# Reading a nanobody interface on an archaeal LAGLIDADG protein

The target is an archaeal protein containing a LAGLIDADG homing endonuclease domain, and the sequence here may be just one domain of it. The site consists mostly of loops, bordered by helix and strand residues.

Target: MRVDWNRHPVSVHSDDKEELERLVNFLKLKYSIRKRSLVMEDREEGGFLFFLYQPCDPRWVAEFMNL

Starting nanobody: QVQLVESGGGLVQAGDSLRLSCAASGRTSKDHNMGWFRQALGKEREFVAVILWDDDSTYYTDSVKGRFTISRDNAKNTVYLQMNSLKPEDTAVYYCAREDHGDDDDDDDDDDEMYWGQGTQVTVSS

The predicted pose of the binder on its target:
């Protein structure tokens, strides 16, 4: 899983769609992150991505990755 | 089902303005964001702008911020992209997108759906 923290909006990338769906739910349930895109296909690089439309602490994504 | 139809694209000169429209038809009862993406020849489709359903908050990619304005008219089920101070780098096919969110308190995302328009070409000559 890769996150482009230096672009706006921030984008989150993975080859595993279910991983991104789990992250979306984790951020929603634990940190009330609701302003985001749906998970969509990355037609250029392959795999999947979503965009964050609100601030998200990188430590929250790191927490998810350690579960 | 939802259908999205873009219009307003064309050939213009650098510094000109254009307004794109995206009319939505079909079921409209879900919470949904509306947005614009673009794809230049030989490049990946990129995010341009979004307007959120709950508070009409807007977000833009950095390269268009201050030049482009997204807005919507819910009575007409239409979203607009006002593009000012156009540059040759803005040349792309512009796609309208609708993000239907399954808005509940569990982790069920079965009702999420992305809809895309057919695209409208914008060409900015120098």
């Amino acid at each position: 899983m890769r996150v482009d923290w230096n672009r706006h909006p921030v984008s989150v990338h993975s080859d595993d769609k279910e991983e991104l769906e789990r992250l979306v739910n984790f951020l929603k349930l634990k940190y009330s992150i609701r302003k985001r895109s749906l998970v969509m296909e990355d037609r250029e690089e392959g795999g999947f991505l979503f965009f964050l439309y609100q601030p998200c602490d990188p430590r929250w994504v790191a927490e998810f990755m350690n579960l | 089902q939802v259908q999205l139809v873009e219009s307003g694209g064309g050939l213009v000169q650098a510094g000109d303005s254009l307004r794109l429209s995206c009319a939505a038809s079909g079921r409209t009862s879900k919470d949904h964001n509306m947005g614009w993406f673009r794809q230049a020849l030989g490049k990946e489709r990129e995010f341009v702008a979004v307007i959120l359903w709950d508070d009409d908050s807007t977000y833009y990619t950095d390269s268009v911020k201050g030049r482009f304005t997204i807005s919507r008219d819910n009575a007409k089920n239409t979203v607009y992209l006002q593009m000012n101070s156009l540059k040759p780098e803005d040349t792309a096919v512009y796609y309208c997108a609708r993000e239907d969110h399954g808005d509940d308190d569990d982790d069920d995302d079965d009702d999420d759906e992305m809809y895309w328009g057919q695209g409208t070409q914008v060409t900015v000559s120098s």

Numbering runs sequentially along each chain, not by an antibody scheme. All structures and effects on binding described here come from computation, not experiment. Each variant mutates the parent, the best nanobody so far, and is compared with it.

## 1. Glu113Tyr and Met114Val

In the nanobody's CDR3, Glu113 grazes target Leu38, while Met114 rests against target Leu38 and Met40. What do Glu113Tyr and Met114Val do?

Result: The pair is expected to hurt binding, so the parent stays. Tyr113 still only grazes target Leu38. Val114 keeps that leucine but loses target Met40, as does the nanobody's framework Phe37. Valine may be too short to span the patch.

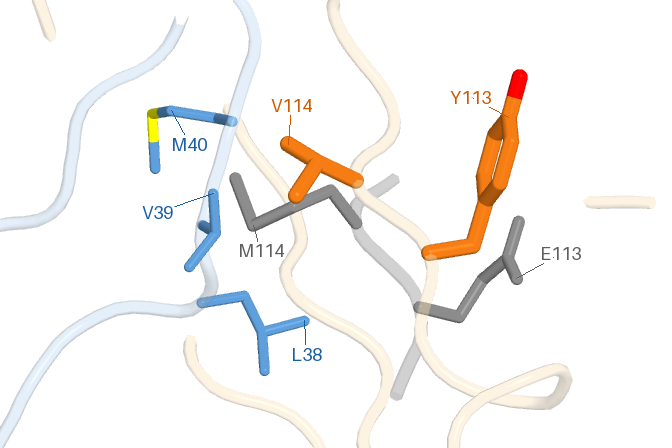
Met114Val and Glu113Tyr near target Leu38, Val39 and Met40, with old side chains gray, new ones orange and target residues blue. The close-ups each come from a single predicted structure, whose polar contacts are dashed; some don't hold up in repeat predictions, and the text doesn't count them.

## 2. Asp105Arg and Glu113Met

CDR3's Asp105 has no steady partner, and Glu113 only brushes target Leu38. Does removing their negative charges with Asp105Arg and Glu113Met matter?

Result: Predicted binding is essentially unchanged, and the parent remains. Arg105 finds no partner and Met113 stays peripheral, suggesting that little depends on either side chain.

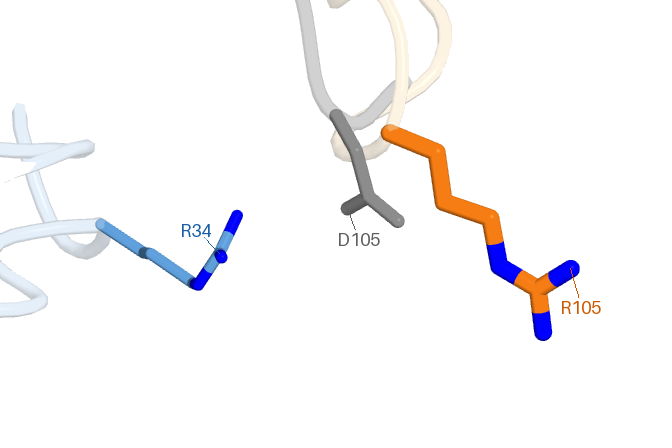
Asp105Arg beside target Arg34.

## 3. Asp103Glu and Met114Asp

Asp103 in CDR3 makes no lasting contact, whereas Met114 covers target Leu38 and Met40. How do Asp103Glu and Met114Asp fare?

Result: This variant is expected to hurt and is dropped. It cannot be placed reliably on the target, so its contacts are unknown. A charge against a hydrophobic patch is the likelier culprit, though neither mutation is tested alone.

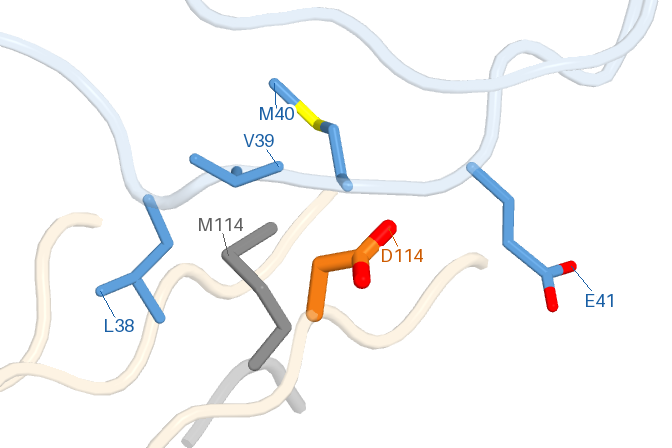
Met114Asp with target Leu38, Val39, Met40 and Glu41.

## 4. Leu52Glu and Asp100Gly

CDR2's Leu52 lies against target Lys35 and Tyr53, and CDR3's Asp100 skims target Leu38. What follows from Leu52Glu with Asp100Gly?

Result: They are expected to hurt greatly and are discarded. No dependable binding arrangement emerges. Glutamate could pair with lysine in principle, but may sacrifice hydrophobic packing, while glycine may loosen CDR3.

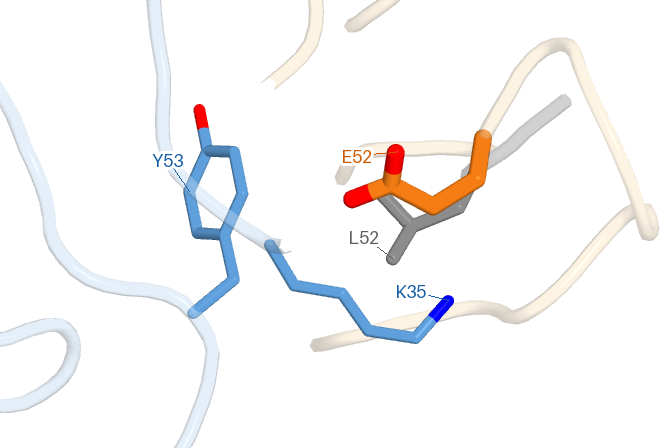
Leu52Glu near target Lys35 and Tyr53.

## 5. Ser57Asp and His101Phe

Ser57 in CDR2 just reaches target Lys35, and His101 in CDR3 sits against target Arg36 and Leu38. What about Ser57Asp with His101Phe?

Result: The combination is expected to help and becomes the parent. Asp57 forms a salt bridge with target Lys35, while Phe101 keeps histidine's partners. The nanobody's Glu99 switches its hydrogen bond from target Tyr53 to the backbone of target Leu38. Both the charge pair and the more hydrophobic ring could contribute.

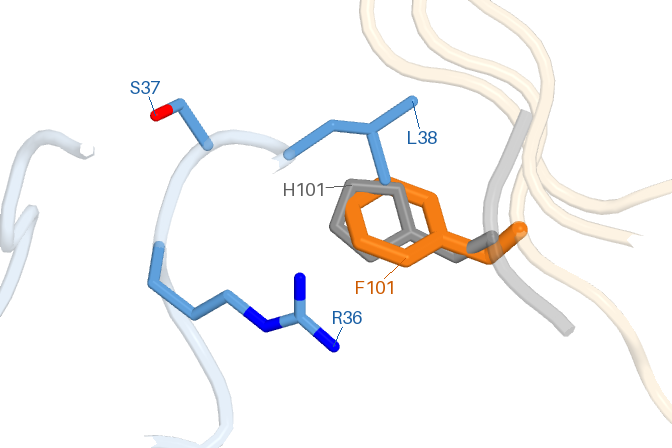
His101Phe with target Arg36, Ser37 and Leu38.

## 6. Asn33Ser and Asp57Asn

CDR1's Asn33 lightly touches target Arg36 and Tyr53, and Asp57 pairs with target Lys35. How much do Asn33Ser and Asp57Asn change?

Result: They are expected to hurt severely, and the parent stands. The modelled placement is too uncertain to assign contacts. Neutral asparagine cannot form the salt bridge, but shortening residue 33 may matter too.

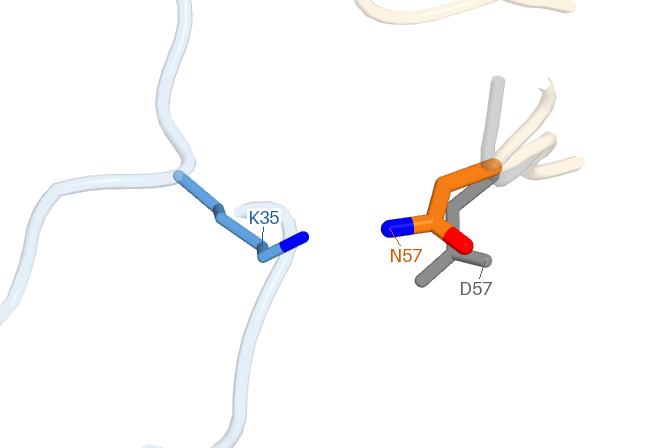
Asp57Asn beside target Lys35.

## 7. Asn33Gly and Asp112Glu

Asn33 skirts target Arg36 and Tyr53. CDR3's Asp112 contacts target Leu38 and lies near the like charge of target Glu21. Where do Asn33Gly and Asp112Glu lead?

Result: Expected to hurt, the pair is set aside. Glu112 keeps target Leu38 and gains a salt bridge to target Arg36, but Gly33 has no steady contact. The nanobody's Phe37 leaves target Phe51, and its Glu99 loses the backbone hydrogen bond. Those losses may outweigh the new bridge.

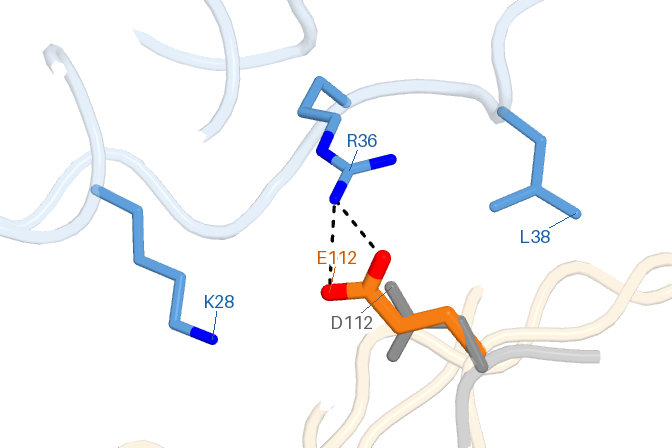
Asp112Glu near target Lys28, Arg36 and Leu38, with the old binder overlaid on the new pose.

## 8. Asp100Gln and Asp107Met

Within CDR3, Asp100 grazes target Leu38, and Asp107 grazes target Asn25 and Leu29. Do Asp100Gln and Asp107Met shift the balance?

Result: No real change in binding is expected, so the parent is retained. Gln100 stays marginal and Met107 has no steady partner. The nanobody's Glu99 regains its hydrogen bond to target Tyr53 while Phe101 loses target Arg36, changes that may offset each other.

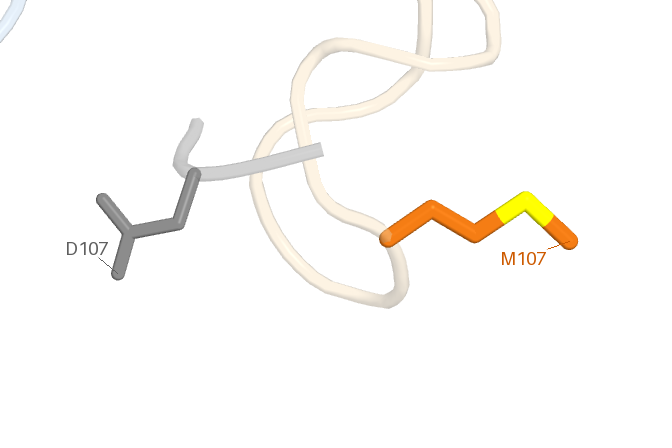
Asp107Met, with the old binder overlaid on the new pose and no target residue near enough to draw.

## 9. Phe101Tyr and Asp107Ser

Phe101 leans on target Arg36 and Leu38, while Asp107 brushes target Asn25 and Leu29. What comes of Phe101Tyr with Asp107Ser?

Result: The variant is expected to hurt and goes no further. Ser107 has no steady contact. Tyr101 keeps its packing and hydrogen-bonds to the backbone of target Arg36, and the nanobody's Asp104 and Asp112 gain salt bridges to target Arg34 and Arg36, respectively. However, Met114 loses target Met40 and Glu99 loses its backbone bond. The added polar contacts apparently fail to compensate.

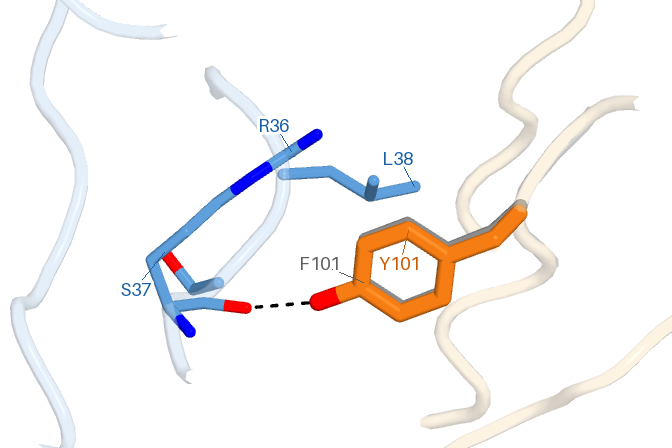
Phe101Tyr with target Arg36, Ser37 and Leu38.

## 10. His32Tyr and Met114Val

CDR1's His32 has no regular partner, and Met114 spans target Leu38 and Met40. How does His32Tyr combine with Met114Val?

Result: Together they are expected to hurt, leaving the parent in place. Tyr32 makes no steady contact, and Val114 again misses target Met40, pointing to insufficient reach. The nanobody's Tyr59 also loses its hydrogen bond to the backbone of target Tyr53, and Phe101 loses target Arg36.

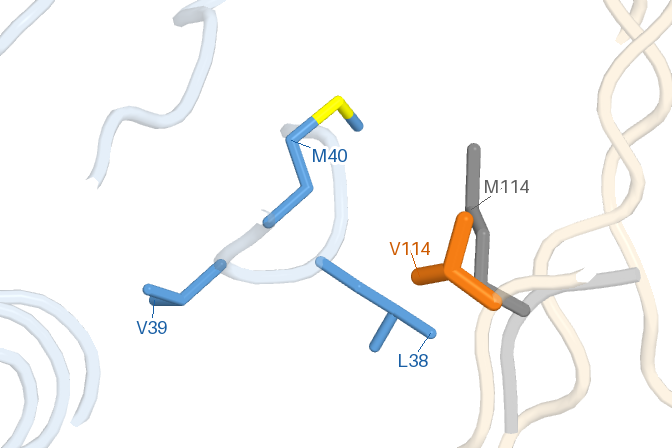
Met114Val near target Leu38, Val39 and Met40.

## 11. Trp53Lys and Met114Ile

The nanobody's Trp53, in CDR2, does not steadily engage the target, while Met114 meets target Leu38 and Met40. What would you predict for Trp53Lys with Met114Ile?

Result: This pair is expected to help and is carried forward. Lys53 has no steady partner, and Ile114 holds both target residues. Isoleucine, a carbon larger than valine and less flexible than methionine, may suit the patch. The contacts alone do not explain the gain or say which mutation earns it.

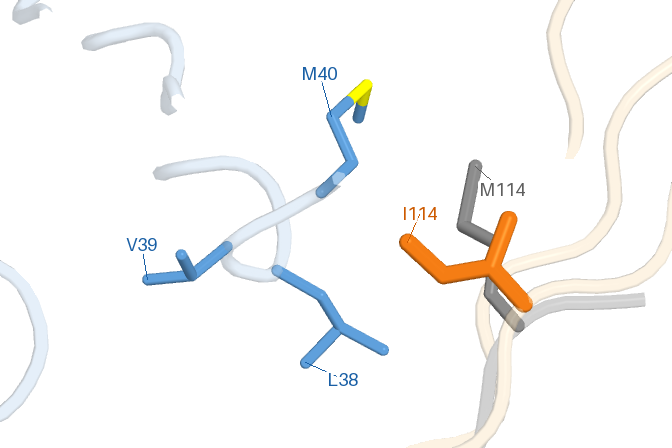
Met114Ile near target Leu38, Val39 and Met40.

## 12. Tyr59Leu and Asp108Met

CDR2's Tyr59 rests on target Tyr53 and hydrogen-bonds to its backbone, whereas CDR3's Asp108 lacks a steady contact. What is the effect of Tyr59Leu and Asp108Met?

Result: The variant is expected to bind about as well as the parent and is not adopted. Leu59 gives up the hydrogen bond but contacts target Pro9 and Tyr53, while Met108 remains unengaged. The nanobody's Glu99 gains a hydrogen bond to target Tyr53. Tyrosine therefore seems replaceable at 59.

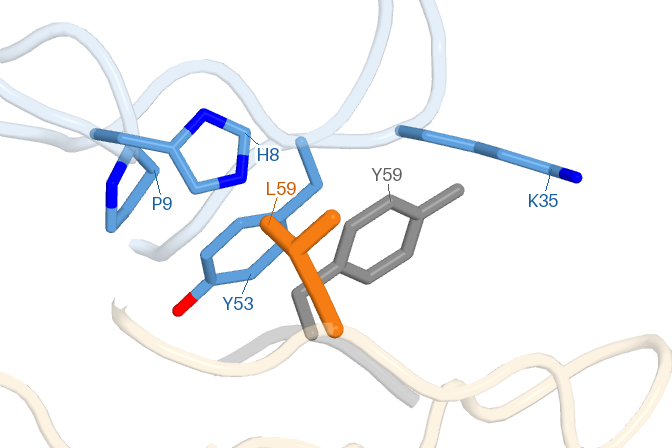
Tyr59Leu among target His8, Pro9, Lys35 and Tyr53.

## 13. Asp31Pro and Tyr59Asn

Asp31 in CDR1 has no lasting partner, and Tyr59 engages the side chain and backbone of target Tyr53. How do Asp31Pro and Tyr59Asn compare?

Result: They are expected to help, giving a new parent. Asn59 stays against target Tyr53 and now hydrogen-bonds to target His8. Pro31 makes no steady contact but might stiffen CDR1, so either mutation could be responsible.

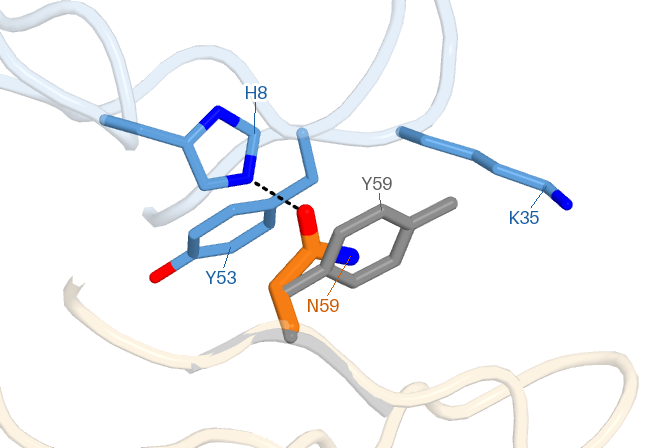
Tyr59Asn with target His8, Lys35 and Tyr53.

## 14. Asp55Glu and Phe101Val

CDR2's Asp55 forms a salt bridge with target Lys35, and Phe101 covers target Arg36 and Leu38. What happens with Asp55Glu and Phe101Val?

Result: The changes are expected to hurt badly and are rejected. Neither new residue holds a steady contact. The nanobody's Asn33 and Glu99 also lose hydrogen bonds to the backbones of target Arg36 and Leu38, respectively. Glutamate may be too long for the bridge, and valine too small to replace the ring.

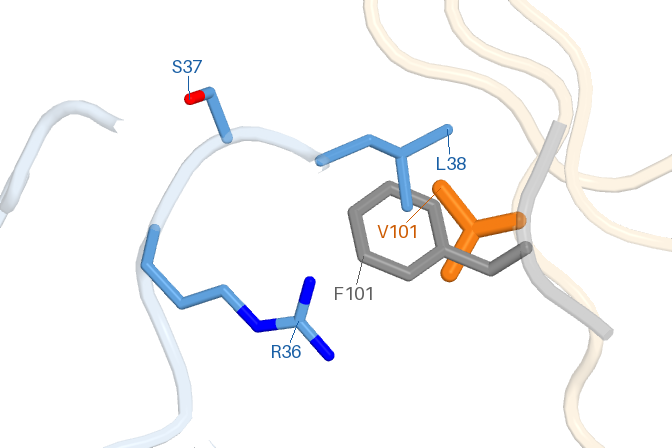
Phe101Val near target Arg36, Ser37 and Leu38.

## 15. Val50Ile and Asp112Ser

CDR2's Val50 abuts target Tyr53, while Asp112 touches target Leu38 close to the negative target Glu21. How do Val50Ile and Asp112Ser play out?

Result: The pair is expected to hurt greatly, so the parent is kept. Yet both positions retain their packing, Ser112 removes the like-charge pairing, and the nanobody's Asp107 gains a salt bridge to target Arg36. These contacts do not account for the loss.

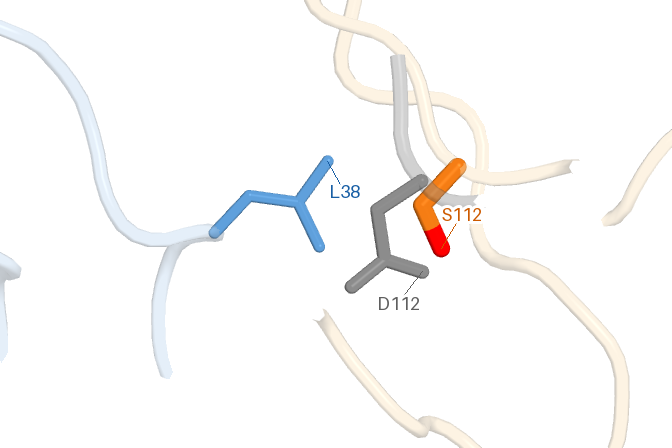
Asp112Ser beside target Leu38.

## 16. Asp57Val and Ile114Val

Asp57 pairs with target Lys35, and Ile114 lies across target Leu38 and Met40. What do Asp57Val and Ile114Val bring?

Result: This variant is expected to hurt and is left behind. Val57 loses the salt bridge. Val114 retains only target Leu38, and the nanobody's Phe37 also loses target Met40. Both the missing charge and the shorter reach plausibly contribute.

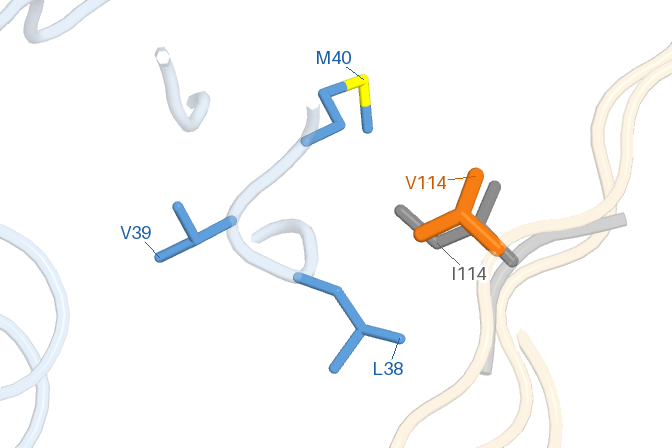
Ile114Val near target Leu38, Val39 and Met40.

## What the predictions favor

The best design is variant 13, carrying Asp31Pro, Trp53Lys, Ser57Asp, Tyr59Asn, His101Phe and Met114Ile. It is predicted to bind far better than the start, with a confidently modelled interface.

Final nanobody: QVQLVESGGGLVQAGDSLRLSCAASGRTSKPHNMGWFRQALGKEREFVAVILKDDDDTNYTDSVKGRFTISRDNAKNTVYLQMNSLKPEDTAVYYCAREDFGDDDDDDDDDDEIYWGQGTQVTVSS

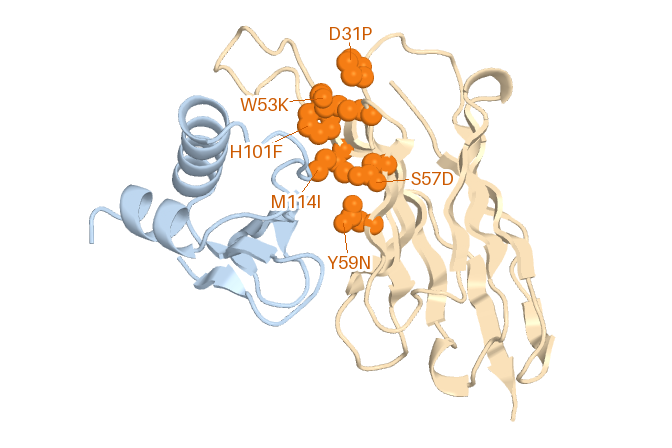
The whole final complex, with the target pale blue, the binder pale orange and side chains that differ from the start as orange spheres.

Because mutations come in pairs, individual preferences remain inferences. The predictions favor hydrophobic cover for target Leu38 and Met40: phenylalanine at nanobody position 101 and isoleucine or methionine at 114. The unchanged framework adds Phe37 and Trp116 on target Met40, and Phe47 on target Pro9, Phe51 and Tyr53.

Around target Lys35 and Tyr53, they favor nanobody aspartates at 55 and 57 for the lysine's charge, Val50 and Leu52 for packing, and Asn59 for a hydrogen bond to target His8. The nanobody's Asn33 and Glu99, which bond to the target backbone, are worth keeping, as is Asp112 despite its nearby like charge.

The predictions argue against valine or aspartate at nanobody position 114, valine or tyrosine at 101, glutamate at 52 or 55, and an uncharged residue at 57. They also discourage chasing an extra salt bridge at the expense of hydrophobic packing or existing backbone hydrogen bonds.